# Side-chain choices for a minibinder against a ribosomal subunit interface protein

This site on the ribosomal subunit interface protein from Betaproteobacteria poses a mixed chemical problem. An alanine- and leucine-rich helix lies beside a strand, surrounded by polar and charged side chains, and a 65-residue helical minibinder must accommodate both kinds of surface. All structures and binding effects here are computed and would need confirming by experiment.

Target sequence: MNLKIQAQDLPLTDALRQHLAARLAHALNHGRDVFTRIVVRLSEVDGPRGGKDRCCGIEVRLKGAPALIVEDIQSDLYLAIDRASARIGRALDRHLARRRDFPMISATRQQPLTEETPCSALPTDR

Starting binder: PSEEEERFEREFEEFEREAIRKAREAIASGRRKELEDEFPVSSAGKFKRYLLLLLDFLELIREAQ

This is the structural model for those sequences.
């Protein structure tokens, strides 16, 4: 199992690292044996009125299935982490439920779960 | 949400705070095994799974610097 954290223009304090570890552990403990790699991307993005927003992206690589990817953008980095973690936990739940209903590989259409919205949803105008 | 779920969430929040502090101390002092033995697998299965994953992530985050 591998965990990677990529922070762009953000300090990775010990408090932030602890919060991230705790939120991921809470969200993913029920599927501990099905994921192989987790990548967390933390970044700042420009808000529409000159403020700064924080983006938390979480990618979970699964054994024999497409990765789960979620993103969440908030003005508070800890809130972005909380929301993204909750979303990835629900995505894992849905994956596990689908695996039980469809035990064979569903290789006909390899679309990621619907998880790409928050970072691309910012009204950047450019 | 049932009363049982609400009580479980309260107990989990108290457990989480203590678990994070103990996990940090255990990793820093190299005593991870002692902490794992304090919480055997047969007790509070969700809490144990959480603790094990928390320990894994804290160590991996430390290495990923």
């Amino acid at each position: 199992m591998n965990l990677k954290i990529q922070a762009q223009d953000l300090p990775l304090t010990d408090a932030l690292r602890q919060h991230l570890a705790a939120r991921l552990a809470h969200a993913l403990n029920h599927g501990r044996d099905v994921f192989t790699r987790i990548v967390v991307r933390l970044s700042e993005v420009d808000g529409p009125r000159g403020g700064k927003d924080r983006c938390c992206g979480i990618e979970v690589r699964l054994k024999g299935a497409p990765a789960l990817i979620v993103e969440d953008i908030q003005s508070d980095l800890y809130l972005a982490i909380d929301r993204a973690s909750a979303r990835i936990g629900r995505a894992l739940d849905r994956h596990l439920a689908r695996r039980r209903d469809f035990p064979m590989i569903s290789a006909t259409r390899q679309q990621p779960l619907t998880e790409e919205t928050p970072c691309s949803a910012l009204p950047t105008d450019r | 949400p049932s009363e049982e779920e609400e009580r479980f969430e309260r107990e989990f929040e108290e457990f989480e705070r203590e678990a994070i502090r103990k996990a940090r101390e255990a990793i820093a002092s190299g005593r991870r095994k002692e902490l794992e033995d304090e919480f055997p697998v047969s007790s509070a299965g969700k809490f144990k799974r959480y603790l094990l994953l928390l320990l894994d992530f804290l160590e991996l985050i430390r290495e990923a610097q």

Each design mutates the running best, initially the starting binder.

## Design 1: L60Q

Binder L60, in helix 3, rests against target L3. With glutamine there, predicted affinity rises, making this the running best. Q60 keeps that contact, adds target N2 and hydrogen-bonds to the backbone of M1 and L3. Its amide probably satisfies backbone groups that leucine cannot.

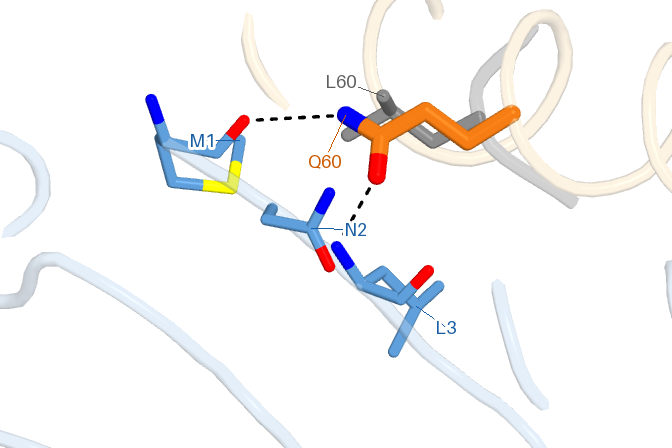
L60Q beside target M1, N2 and L3, with the old side chain gray, the new one orange and target residues blue. Each close-up shows one of several predicted models, with close polar atoms joined by dashes; the discussion ignores those that don't recur across predictions.

## Design 2: I20V+R24D+S29A

In helix 1, I20 touches target A22, R24 hydrogen-bonds to target Q18, and S29 has no lasting partner. The combination is superior by the score and is carried forward. V20 touches target Q18 and A22, while D24 keeps the hydrogen bond and gains a salt bridge to target R17. That pairing may outweigh repulsion from nearby target D14, though no mutation is isolated.

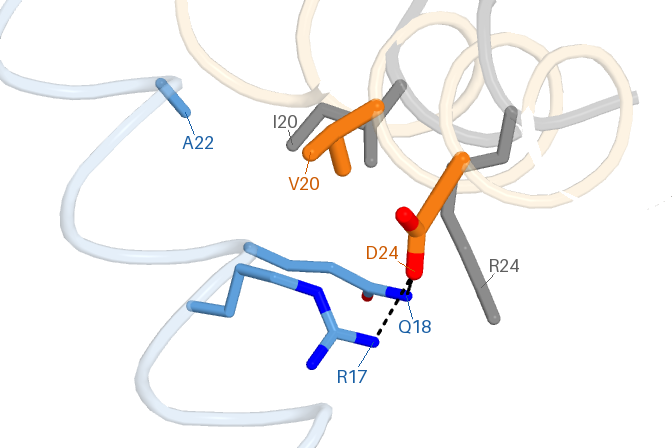
R24D and I20V with target R17, Q18 and A22.

## Design 3: F57L+I61L

In helix 3, F57 covers target M1, L3, A21, L24, A25 and I38, while I61 meets target L3, I5, R17, L20 and A21. The pair of leucines is expected to help and joins the running best. They keep all these partners except I38, and binder L52, D56 and L58 gain packing. Together they may let the helix seat better.

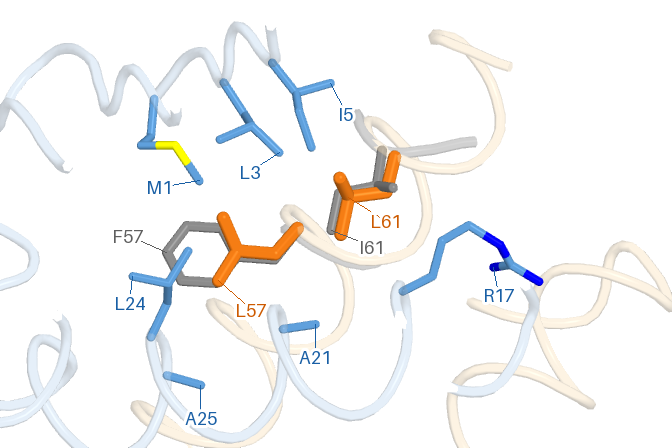
F57L+I61L among target M1, L3, I5, R17, A21, L24 and A25.

## Design 4: L54Q

Binder L54, in helix 3, lies over target A21 and A25. Predicted affinity falls sharply with glutamine. No reliable bound arrangement emerges, plausibly because alanine methyl groups offer a buried amide no hydrogen bonds.

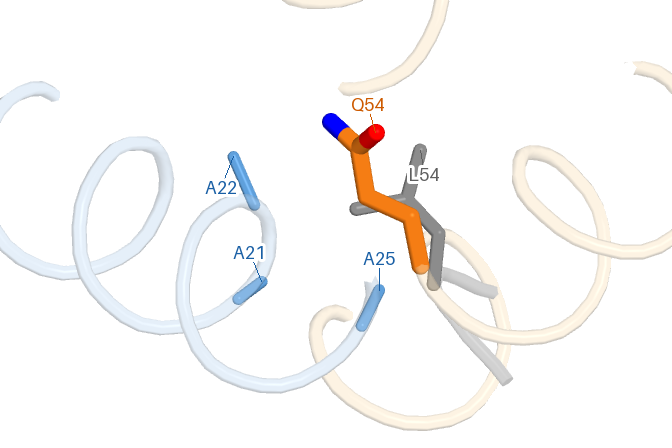
L54Q with target A21, A22 and A25.

## Design 5: D56L

D56, in helix 3, touches target M1 and forms a salt bridge with target R32. Leucine is far inferior by the score. It retains M1 but cannot pair with arginine, the likely cost. Binder D24 also loses its bridge to target R17.

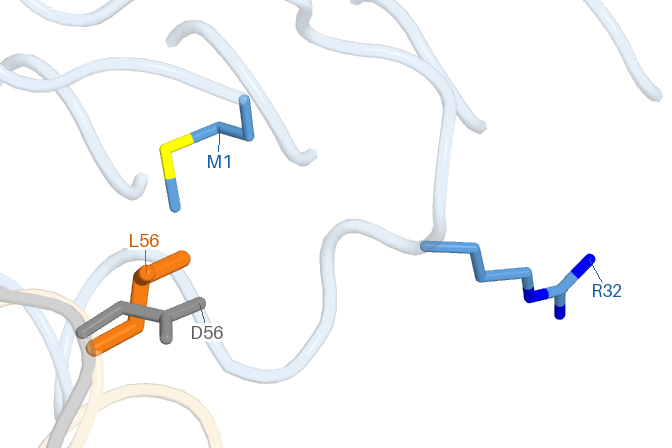
D56L beside target M1 and R32.

## Design 6: L53P+Q65N

L53, in helix 3, sits against target A25, L28, N29 and F35; terminal Q65 grazes target L12 and R17. These mutations are expected to hurt badly. P53 reaches only target M1 and N29, and N65 rests on L12. Proline probably distorts the helix as well as giving up nonpolar packing, although it is not tested alone.

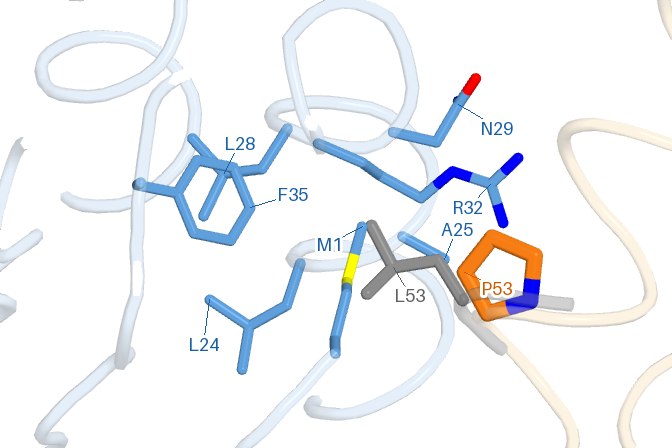
L53P with target M1, A25, L28, N29, F35 and neighbours.

## Design 7: Y50F+L61I

In helix 3, Y50 contacts target A25, H26 and N29, and L61 contacts target L3, I5, R17, L20 and A21. Predicted affinity falls. F50 loses N29 and I61 loses L20, so the missing hydroxyl, the altered branching or both could be responsible.

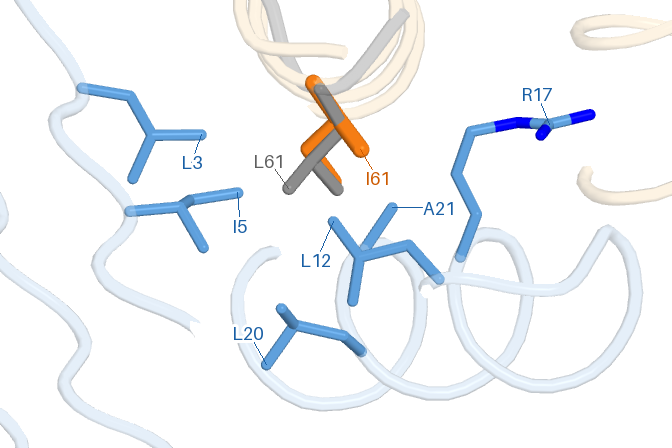
L61I among target L3, I5, L12, R17, L20 and A21.

## Design 8: K46L+Y50V

K46, in helix 3, skims target N29, while Y50 spans target A25, H26 and N29. By the score, this design is far inferior. L46 remains marginal and V50 keeps only N29, suggesting that valine is too short to replace the ring. Binder E16 also loses its hold on target H26.

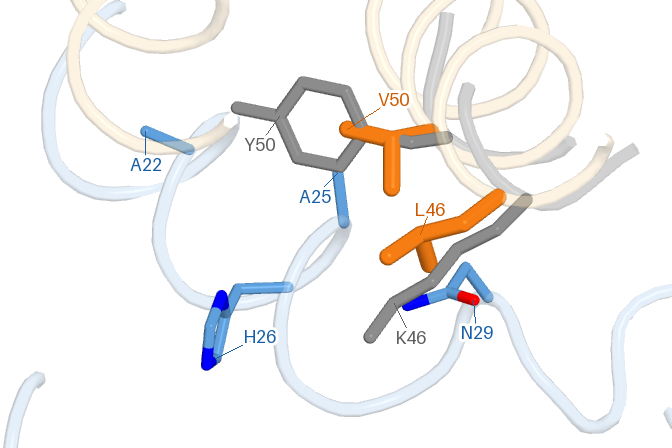
Y50V and K46L with target A22, A25, H26 and N29.

## Design 9: D24Y+L57M+L61I

Binder D24 engages target R17 and Q18, while L57 and L61 cover the nonpolar patch around target L3 and A21. Predicted affinity falls steeply. Y24 hydrogen-bonds to target D14 but forfeits the salt bridge, M57 loses target M1, and I61 keeps its packing and adds a backbone hydrogen bond to R17. The lost charge pair may matter, but the effects cannot be separated.

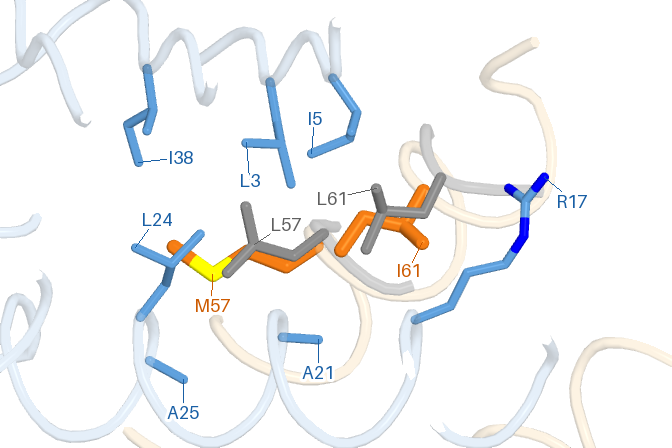
L57M and L61I among target L3, I5, R17, A21, L24, A25 and I38.

## Design 10: L61Y

L61 lies between target strand residues L3 and I5 and helix residues R17, L20 and A21. Tyrosine is expected to hurt. It touches target I5, L12 and R17, leaving L3, L20 and A21, as if the ring were too bulky for leucine's space.

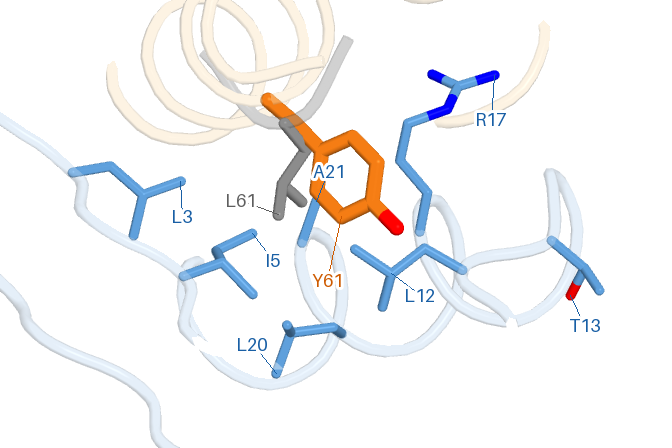
L61Y with target L3, I5, L12, T13, R17, L20 and A21.

## Design 11: R49G+Y50F+A64S

Along helix 3, R49 brushes target N29, H30 and R32, Y50 covers target A25, H26 and N29, and A64 just reaches target I5. The result is inferior by the score. G49 and S64 stay peripheral, F50 exchanges N29 packing for a backbone hydrogen bond, and binder D56 loses its bridge to target R32. Glycine may also loosen the helix.

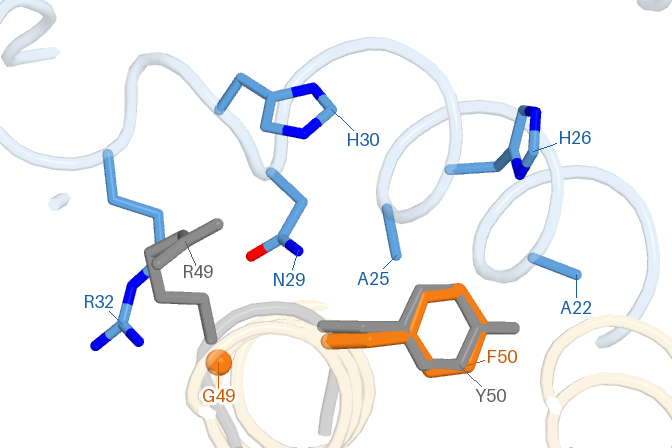
Y50F and R49G with target A22, A25, H26, N29, H30 and R32.

## Design 12: E16Y+Y50T+Q65E

E16, in helix 1, hydrogen-bonds to target H26, which Y50 also touches; Q65 lightly meets target L12 and R17. Predicted affinity falls a long way. Y16 shifts to target A22, T50 touches A25 and hydrogen-bonds to N29, and E65 forms a salt bridge with R17. These gains apparently cannot offset both Y16 and T50 leaving H26.

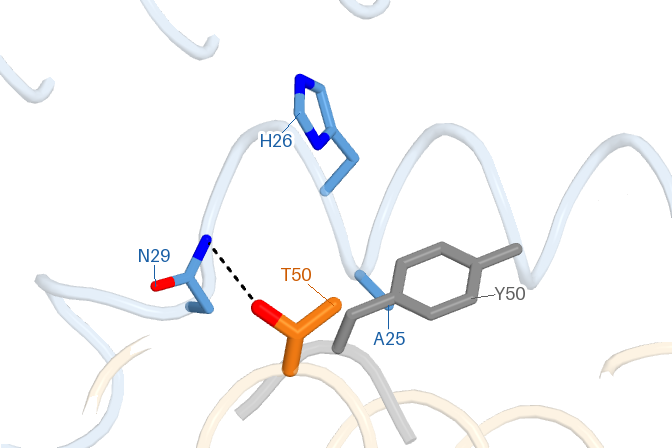
Y50T with target A25, H26 and N29, the old binder superimposed on the new pose.

## Design 13: E16S

Binder E16 both leans on and hydrogen-bonds to target H26. Shortening it to serine is expected to hurt. S16 makes no lasting contact, probably for lack of reach, and a new contact between binder F12 and H26 does not appear to compensate.

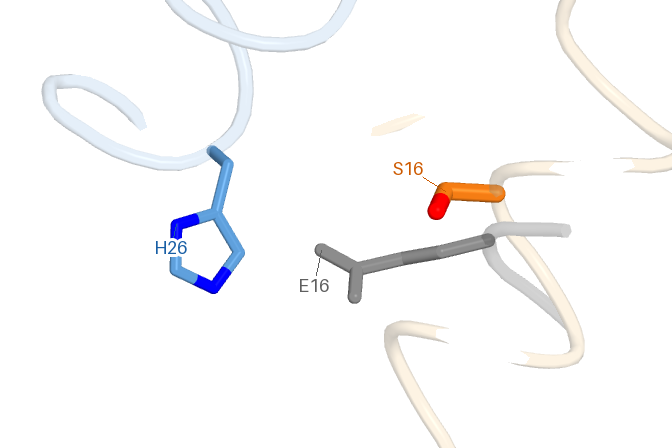
E16S beside target H26.

## Design 14: V20I+R31K+Q60L

V20 touches target Q18 and A22, R31 in helix 2 has no stable partner, and Q60 bonds to the backbone of target M1 and L3. Here predicted affinity falls. I20 keeps the same partners and K31 stays unengaged, while L60 touches M1 and L3 without hydrogen bonds. Losing those bonds is the likeliest cause, consistent with design 1.

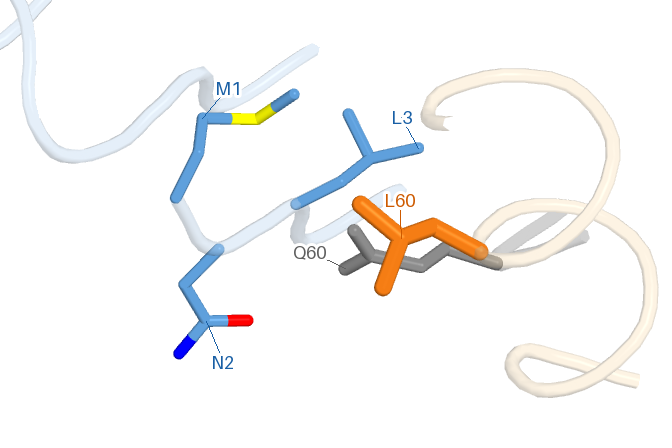
Q60L beside target M1, N2 and L3.

## Design 15: E16L

Leucine replaces E16, the hydrogen-bond partner of target H26. The design is far inferior by the score. L16 finds no steady partner, and binder Y50 loses target N29. This again suggests a need for polar reach, though the contacts do not clearly explain why leucine costs more than serine.

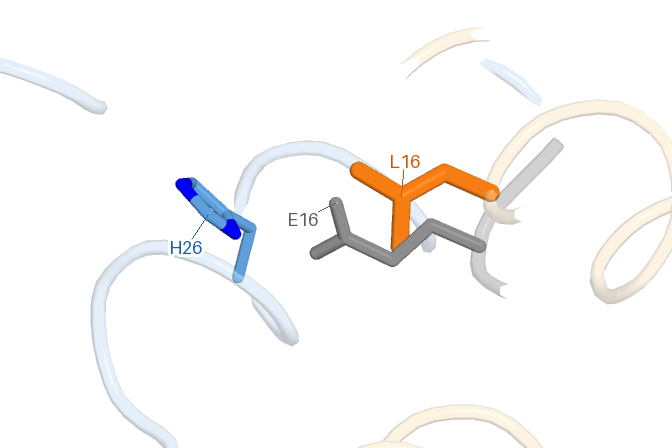
E16L beside target H26.

## Design 16: L53F+Q65I

L53 fits against target A25, L28, N29 and F35, and Q65 grazes target L12 and R17. The pair is expected to hurt greatly. F53 adds target M1 and R32, I65 disengages, and binder Y50 loses target H26 and N29. The larger ring may gain contacts by displacing its neighbours.

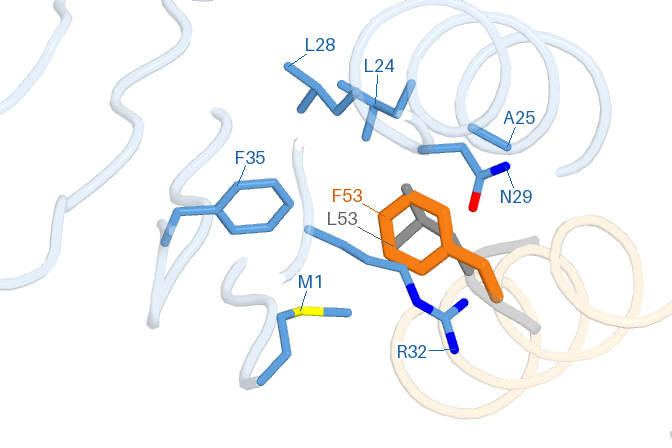
L53F among target M1, L24, A25, L28, N29, R32 and F35.

## Design 17: D24Q+L58W

D24 pairs with target R17 and hydrogen-bonds to Q18; L58, in helix 3, rests on target Q18 and A21. Predicted affinity falls heavily. The modelled complex is too uncertain to assign contacts, so a lost salt bridge and crowding by tryptophan remain conjectures.

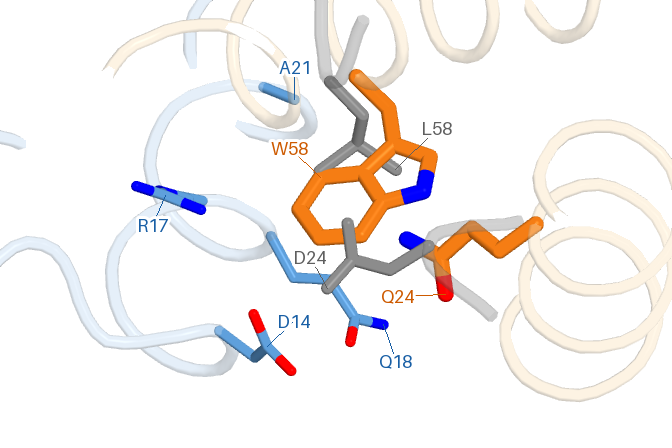
L58W and D24Q with target D14, R17, Q18 and A21.

## The overall best: I20V+R24D+S29A+F57L+L60Q+I61L

Design 3 is the overall best, far superior to the start by the score, with a confidently predicted interface.

Final binder: PSEEEERFEREFEEFEREAVRKADEAIAAGRRKELEDEFPVSSAGKFKRYLLLLLDLLEQLREAQ

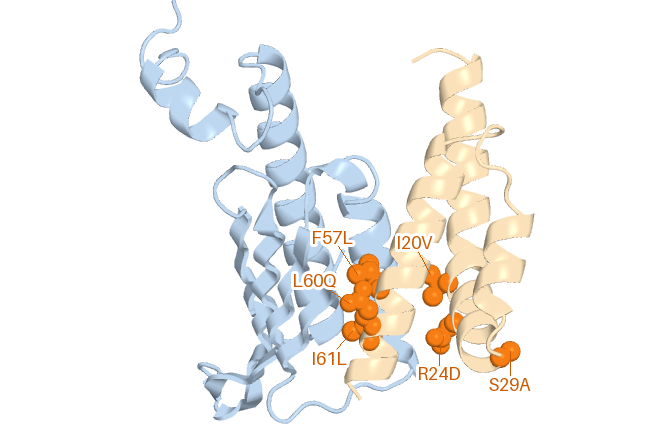
The final complex, with the target pale blue, the binder pale orange and side chains that differ from the start as orange spheres.

## What this target wants

The predictions favor a leucine face on binder helix 3, at positions 53, 54, 57, 58 and 61, covering target A21, A25 and the nonpolar surface around them. Polar partners border this face: Q60 for the target backbone at M1 and L3, D56 for target R32, and E16 for target H26. Binder D24 opposite target R17 and Y50 across target A25, H26 and N29 also appear favored, though that evidence comes only from combined mutations.

The predictions disfavor a polar residue at binder position 54, leucine in place of the polar contacts at 16, 56 or 60, and tyrosine at 61. With less certainty, they also argue against aromatic rings at 53 or 58, small side chains at 50, and proline or glycine within helix 3.